Student: The target is a DUF1273 domain-containing protein from Oscillospiraceae, possibly just one domain of it: MRTKTCFFIGHRDAPDVLCPLLSDAVERHIIEYGVTEFIVGHYGRFDAMAASAVRKAKERHPEVTLTLLIPYYPPTCDTSDYDCTYYPEGMENVPRPFAIVKANEHMIRHCSFLICYSCDYIGNTRRLVEYAKSCEKRGNLKVENLADLNAVYF

The starting minibinder is: SAEEYKKMTPKEKVLFVKNMFDTYERIFNELVAEGKKKEAIATAESFQKISEKISQEDPPVFDDELYEKYTKIMKIYKKLK

This is the structural model for those sequences.
């Protein structure tokens, strides 16, 4: 049985213009889908903006938690700004150069929801989103790519 | 060089990394087969360092094929070390 959890995948250089879209997406996942746990990486601007959006949402939704995904130990950042940390089972067997991509694949398999931003033609962000969409097709994950949201607002 | 890699397109980065892994695999296996343990160890350690630096760059380019090549080399390296 899956908990109502949501993960984030996006480009490390994602633009700040996404911040309102992330805030709106987080709120929808709380209100519409009943998400109580958001899980985020620590690798670039999209992850930072996602964490910020969740922290703001927690002010209005005290039951919501923010969890830091740890792809390897020791963590490379200060973890004090998160409610929990999560180190996926089996990551100790993953070589360090592959830790981030394998941890992201794990989250795609184990979370209920994915909020992502992918505009790349080639690369693991694109590949991870395609993998996520195949999981969505099987009914195991619901994916929202913020790159698609321009059509929703206009 | 690191600067040249950062300037590559995503498609160029994928090809570069694939070719780099093939090159390291060939050189490492040749050194092991020739009994050149010190050189094989140094090659594997260089490969580990370069792979870790690339893994921190956008876009991430590592896939299952590269994962299998990397782990195979590292298993042999650990027995030599």
């Amino acid at each position: 049985m899956r908990t109502k959890t949501c993960f984030f995948i996006g480009h490390r250089d994602a633009p700040d213009v996404l911040c309102p879209l992330l805030s709106d997406a987080v709120e929808r996942h709380i209100i519409e889908y009943g998400v109580t746990e958001f899980i985020v990486g620590h690798y670039g601007r999209f992850d930072a903006m996602a964490a910020s959006a969740v922290r703001k949402a927690k002010e209005r939704h005290p039951e919501v938690t923010l969890t830091l995904l740890i792809p390897y130990y020791p963590p490379t950042c200060d973890t004090s700004d998160y409610d929990c940390t999560y180190y996926p089972e089996g990551m100790e067997n993953v070589p360090r150069p592959f830790a981030i991509v394998k941890a992201n694949e794990h989250m795609i398999r184990h979370c209920s929801f994915l909020i992502c931003y992918s505009c790349d033609y080639i690369g693991n962000t694109r590949r991870l989103v395609e993998y996520a969409k195949s999981c969505e097709k099987r009914g195991n994950l619901k994916v929202e790519n913020l790159a698609d949201l321009n059509a929703v607002y206009f | 060089s690191a600067e040249e890699y950062k300037k590559m397109t995503p498609k160029e980065k994928v090809l570069f990394v694939k070719n780099m892994f093939d090159t390291y695999e060939r050189i490492f296996n040749e050194l092991v087969a020739e009994g050149k343990k010190k050189e094989a160890i140094a090659t594997a350690e260089s490969f580990q360092k370069i792979s870790e630096k690339i893994s921190q760059e956008d876009p991430p380019v590592f896939d299952d094929e590269l994962y299998e090549k990397y782990t195979k080399i590292m298993k042999i390296y650990k027995k030599l070390k």

How does it sit?

Tutor: Its helices gather around the target's P95, P97 and F98, with salt bridges to target R96 and K102. A binder loop runs past target R12 and N124. Every structure and binding effect here is computed, not measured.

Student: The first mutant is V14Q+F21L. Binder V14 grazes target I122, and F21 rests on target F98. Is it predicted to be stronger or weaker?

Tutor: Weaker, with no reliable pose. Losing hydrophobic contact may be why, but either edit could be responsible.

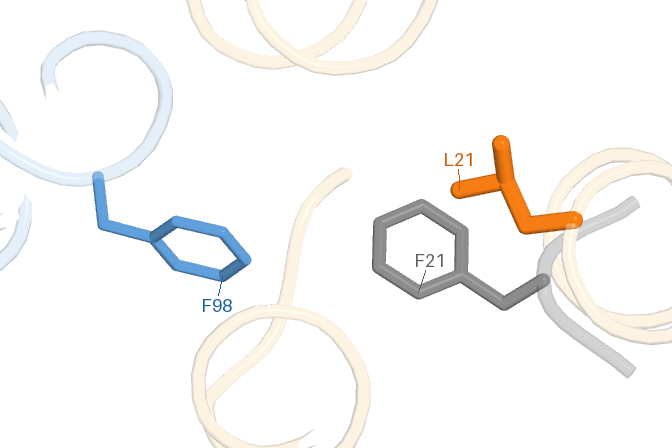
F21L overlaid on the earlier pose by target F98, with the old side chain gray, the new orange and the target blue. Here and below, any dashes link polar atoms that lie close in one sampled model; the discussion ignores those that don't recur across predictions.

Student: In F21V+E52Q, F21 changes again, along with E52, which forms a salt bridge with target R96. Is the prediction better, worse or a tie?

Tutor: Worse, again without a trustworthy pose. Both mutants shrink F21, hinting that its ring matters, though neither isolates it.

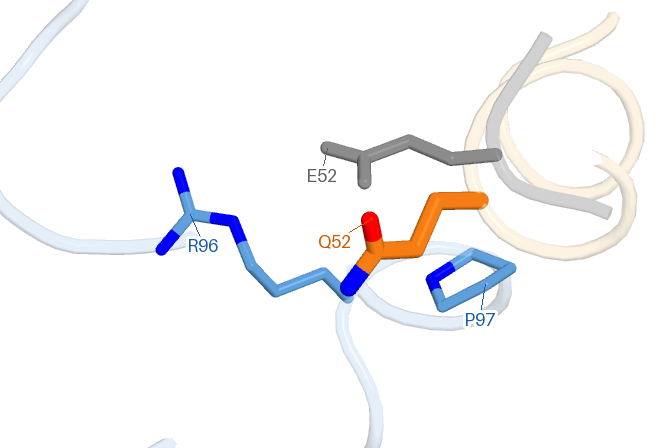
E52Q overlaid on the earlier pose, near target R96 and P97.

Student: V61 hardly reaches target N124. Does V61D strengthen or weaken the modelled association?

Tutor: It strengthens it, and becomes the running best. D61 lies against target G123 and forms a salt bridge with R127. A carboxylate probably suits that arginine's neighborhood better than a hydrophobic side chain.

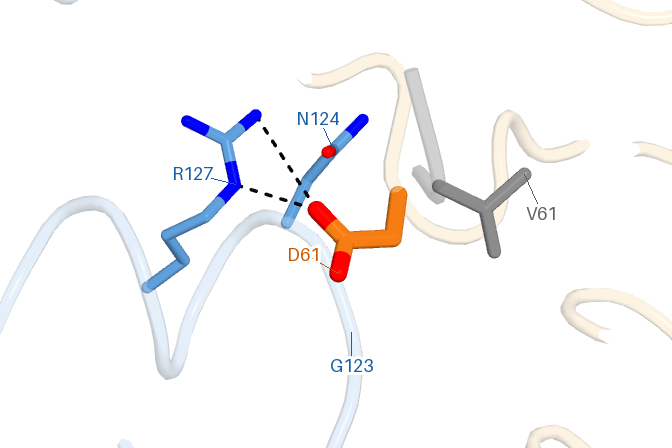
V61D with target G123, N124 and R127.

Student: Q56 now only brushes target R12 and Y72. Would Q56K be predicted stronger or weaker?

Tutor: Neither, so Q56 stays. The lysine meets Y72 and its backbone hydrogen-bonds to R12, but repulsion from target R96 may cancel those gains.

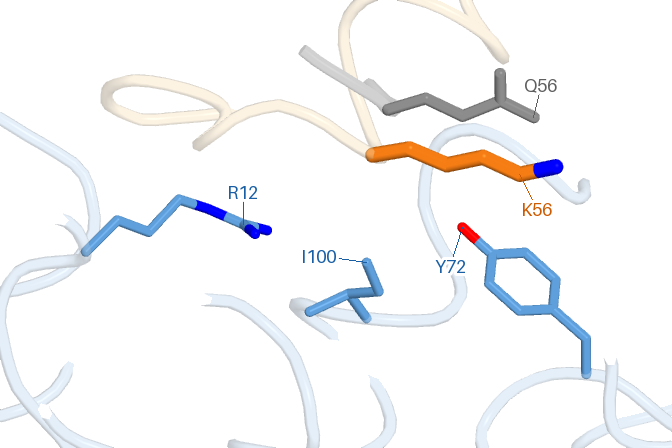
Q56K with target R12, Y72 and I100.

Student: S51 sits against target P97. How would you tag the prediction for S51F?

Tutor: Far worse, and no dependable pose emerges. The ring is probably too large for the space beside the proline.

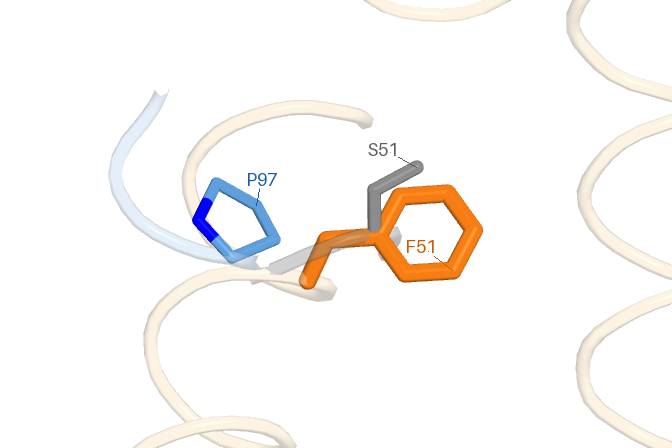
S51F with target P97.

Student: T71 touches target P95. What does T71L do to the predicted association?

Tutor: It leaves it about the same, and is not kept. Leucine touches P95 too, so extra hydrophobicity seems to add little.

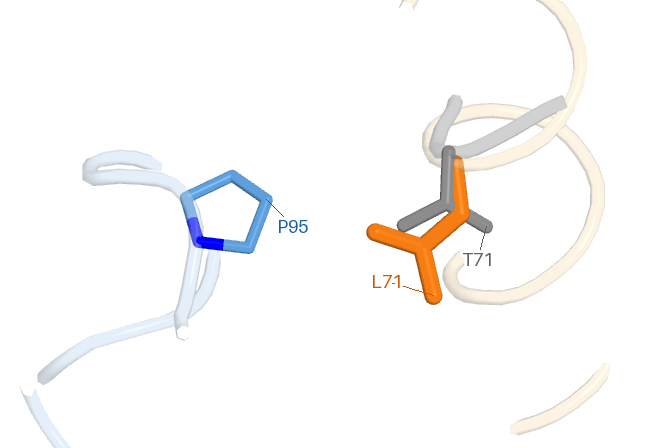
T71L with target P95.

Student: P60 shares a backbone hydrogen bond with target N124, and L66 contacts target F98. Should we expect P60I+L66F to be stronger or weaker?

Tutor: Weaker. Both new residues meet F98, but that backbone bond disappears, as does the salt bridge from E52 to target R96. Replacing proline may reshape the loop, though L66F could equally be the cause.

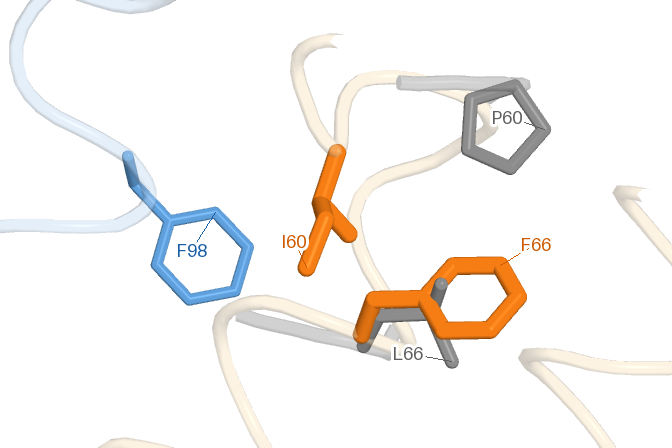
P60I+L66F at target F98, with the old binder overlaid on the new pose.

Student: E52D+T71L alters the partners of target R96 and P95. Which tag does its prediction get?

Tutor: A tie, so neither edit is kept. L71 still meets P95, while the shorter D52 touches R96 without a salt bridge, suggesting that bridge is dispensable.

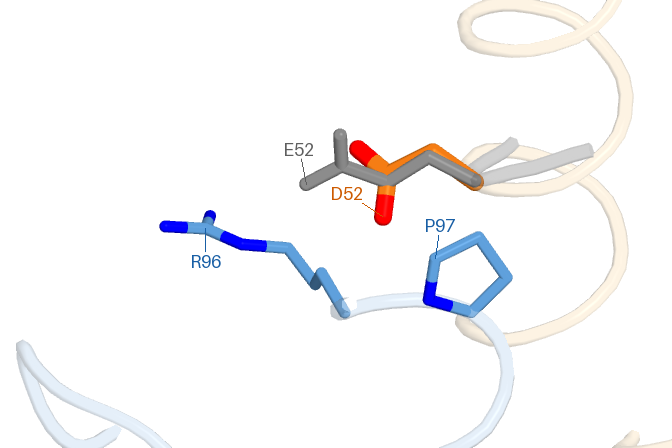
E52D with target R96 and P97.

Student: P59 contacts target R12 and bonds through its backbone to N124. Y67 covers target P95, F98 and K102. Does P59D+Y67L strengthen or weaken the modelled association?

Tutor: It strengthens it greatly, and both edits enter the running best. D59 still meets R12 and hydrogen-bonds to target N124 and T125, while L67 retains P95 and F98. The backbones of binder S55 and D58 gain bonds to R12, and E52 loses its salt bridge. The new polar network is a plausible cause, but the leucine may contribute too.

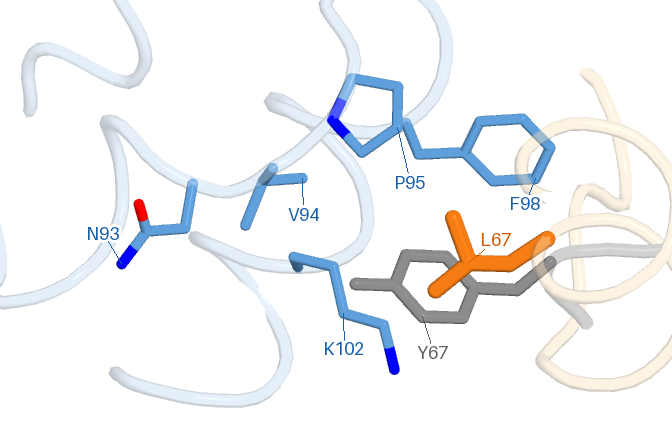
Y67L with target N93, V94, P95, F98 and K102.

Student: D59K reverses the charge of that partner of target R12, N124 and T125. Is it predicted stronger or weaker?

Tutor: Much weaker. Lysine finds a salt bridge with target D47, but the bonds to N124 and T125 go, along with two backbone bonds to R12. One ion pair apparently cannot replace that network.

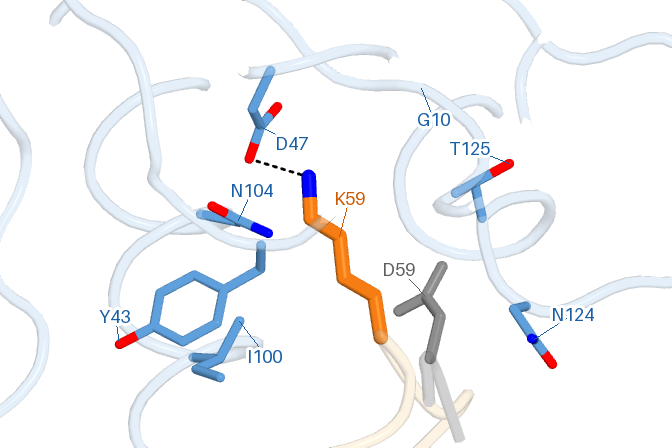
D59K with target G10, Y43, D47, I100, N104, N124 and T125.

Student: S51 still lies on target P97. Is S51A better, worse or a tie in the prediction?

Tutor: Better, and A51 joins the running best. The contact is unchanged, so the reason is uncertain. Alanine favors helices and puts no hydroxyl against the nonpolar ring, and either might help.

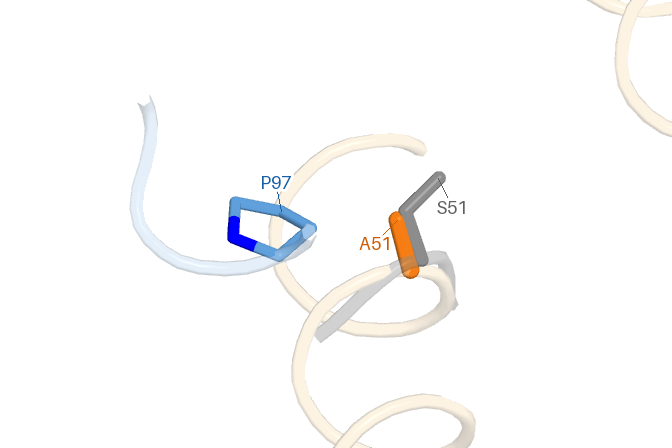
S51A with target P97.

Student: Q48 skims target P97, and L66 leans on target F98. How does Q48M+L66E affect the predicted association?

Tutor: It weakens it sharply, even though E52 regains its salt bridge. M48 makes no lasting contact, and E66 presses a charge against F98. That mismatch is the likelier culprit, but it is not isolated.

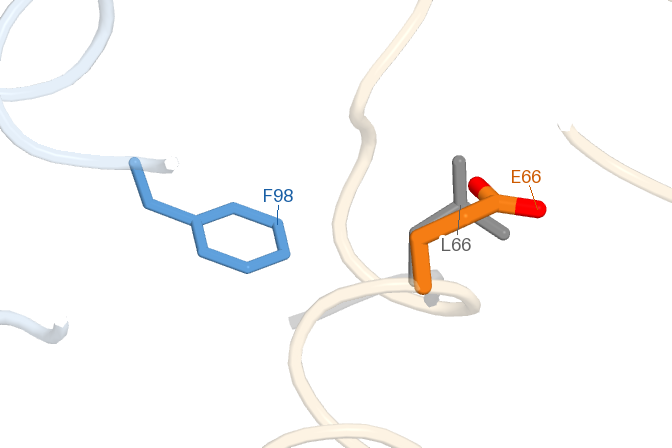
L66E with target F98.

Student: S55 touches target P97, and its backbone bonds to target R12. Would S55N be stronger or weaker in the model?

Tutor: Far weaker. Asparagine keeps both contacts and adds a hydrogen bond to target Y72. However, binder Q56 loses its own bond to Y72, and D59 loses its R12 contact and its bond to N124. The larger side chain may displace the loop.

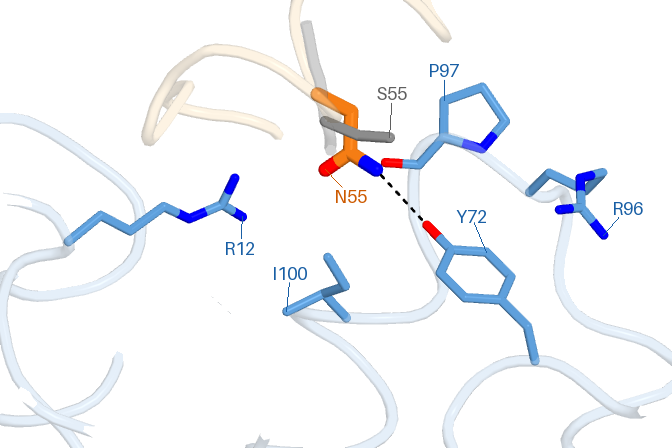
S55N with target R12, Y72, R96, P97 and I100.

Student: D59 bonds to target N124 and T125, while D61 meets G123 and N124 and pairs with R127. What is the predicted tag for D59N+D61Y?

Tutor: Far worse. N59 only grazes target H11 and D120, and Y61 rests on G123 and R127 with no salt bridge. Removing both charges probably unseats the loop, though their shares are unknown.

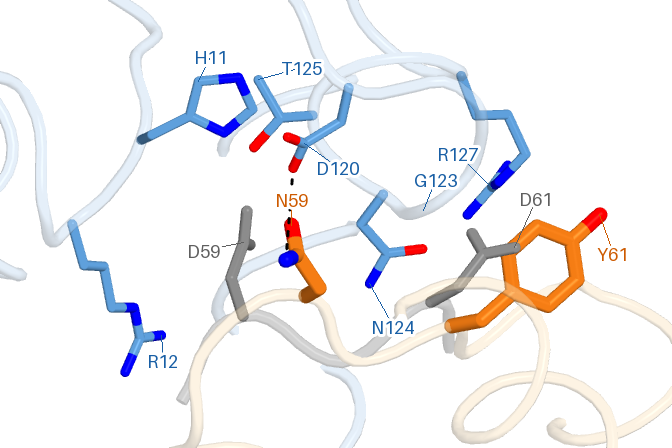
D59N+D61Y with target H11, R12, D120, G123, N124, T125 and R127.

Student: P60 now scarcely touches target N124, and D61 pairs with target R127. Does P60I+D61E strengthen or weaken the computed association?

Tutor: It weakens it greatly. E61 forms salt bridges with target R126 and R127, and I60's backbone bonds to N124, but D59 shifts from its usual contacts. Loop shape may outweigh added salt bridges. Both mutants containing P60I lose ground, although it never appears alone.

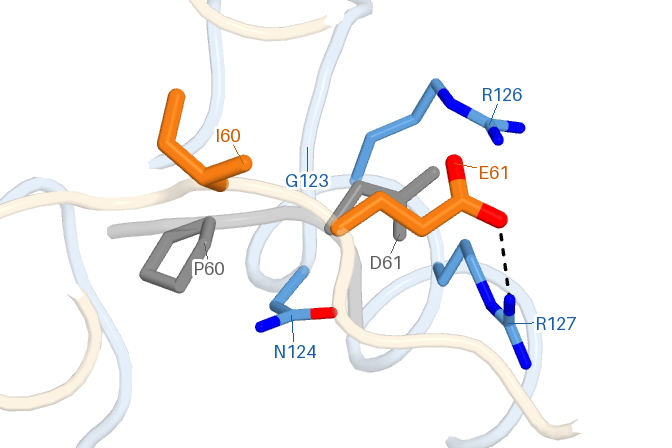
P60I+D61E with target G123, N124, R126 and R127.

Student: A51 rests on target P97. Is A51F expected to be stronger or weaker?

Tutor: Much weaker. The ring reaches P97 and target F98, but binder F21 loses F98 and D59 is rearranged. As with S51F, crowding is the likely explanation.

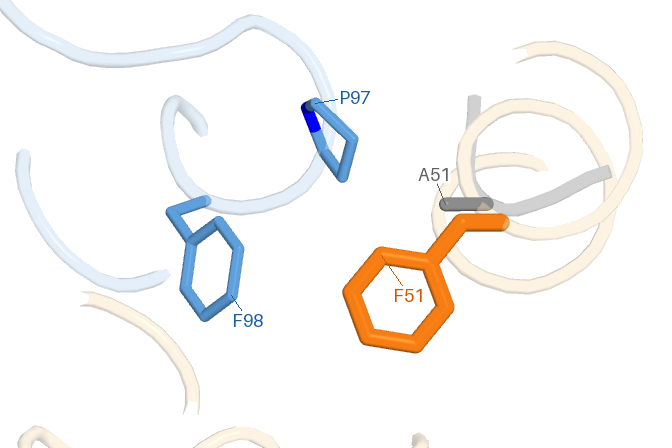
A51F with target P97 and F98.

Student: D58 bonds to target R12 through its backbone. How do you tag the D58Q prediction?

Tutor: Worse. That bond survives, but D59 loses its bond to target N124, and binder D61 and D63 lose contacts with N124 and R127 respectively. Aspartate may help hold the loop's shape.

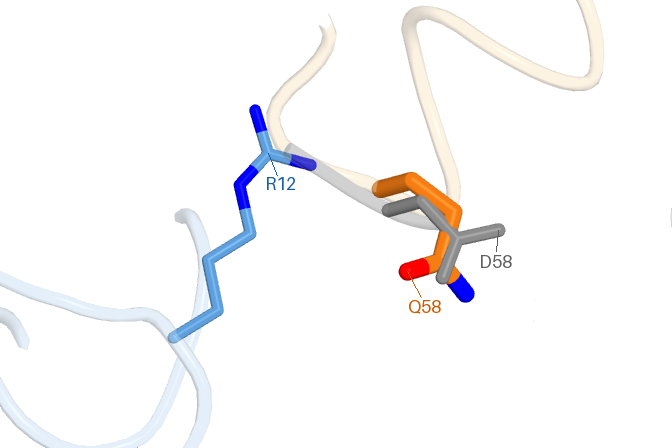
D58Q with target R12.

Student: E52 lies against target R96 and P97, and D61 pairs with target R127. What does E52W+D61S do to the modelled association?

Tutor: It weakens it a great deal. W52 meets target Y72 and R96 but leaves P97, while S61 hardly reaches G123 and N124. The lost R127 salt bridge, the added bulk or both could be responsible.

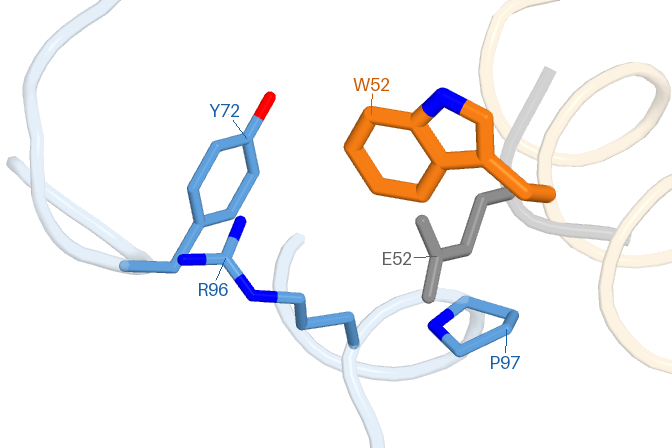
E52W with target Y72, R96 and P97.

Student: F62 covers target P97 and F98, with a backbone bond to R127. Is F62W predicted stronger or weaker?

Tutor: Far weaker. Tryptophan keeps those contacts, but binder V14, Q56 and D58 lose theirs with target I122, Y72 and R12 respectively. The larger ring may push the binder out of position.

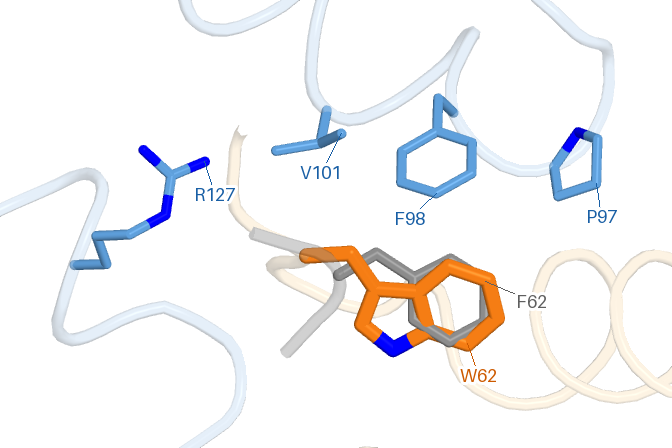
F62W with target P97, F98, V101 and R127.

Student: Which design is best overall?

Tutor: The one carrying S51A+P59D+V61D+Y67L, predicted to bind far better than the start, with a confidently modelled interface: SAEEYKKMTPKEKVLFVKNMFDTYERIFNELVAEGKKKEAIATAESFQKIAEKISQEDDPDFDDELLEKYTKIMKIYKKLK

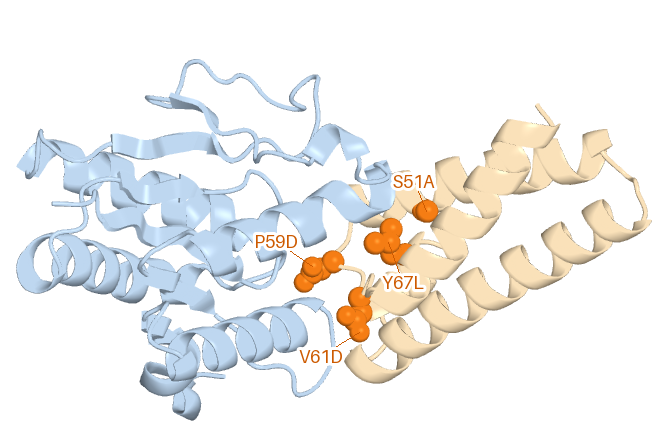
The final complex, with the target pale blue, the binder pale orange and side chains that differ from the start as orange spheres.

Student: What does this target want from a binder?

Tutor: The predictions favor a snug, nonpolar cover for target P95, P97 and F98, supplied by binder F21, A51, F62, L66, L67 and Y70. Positions 51 and 55 do best small, and 62 prefers phenylalanine to tryptophan.

They also favor an acidic binder loop, with D58 beside target R12, D59 bonding to N124 and T125, and D61 pairing with R127. P60 is probably worth keeping. Binder positions 52, 56 and 71 tolerate some change.

They argue against bulk beside target P97, lysine at binder position 59 and, less certainly, a charge against target F98. New contacts that cost D59 its bond to target N124 are consistently a poor trade.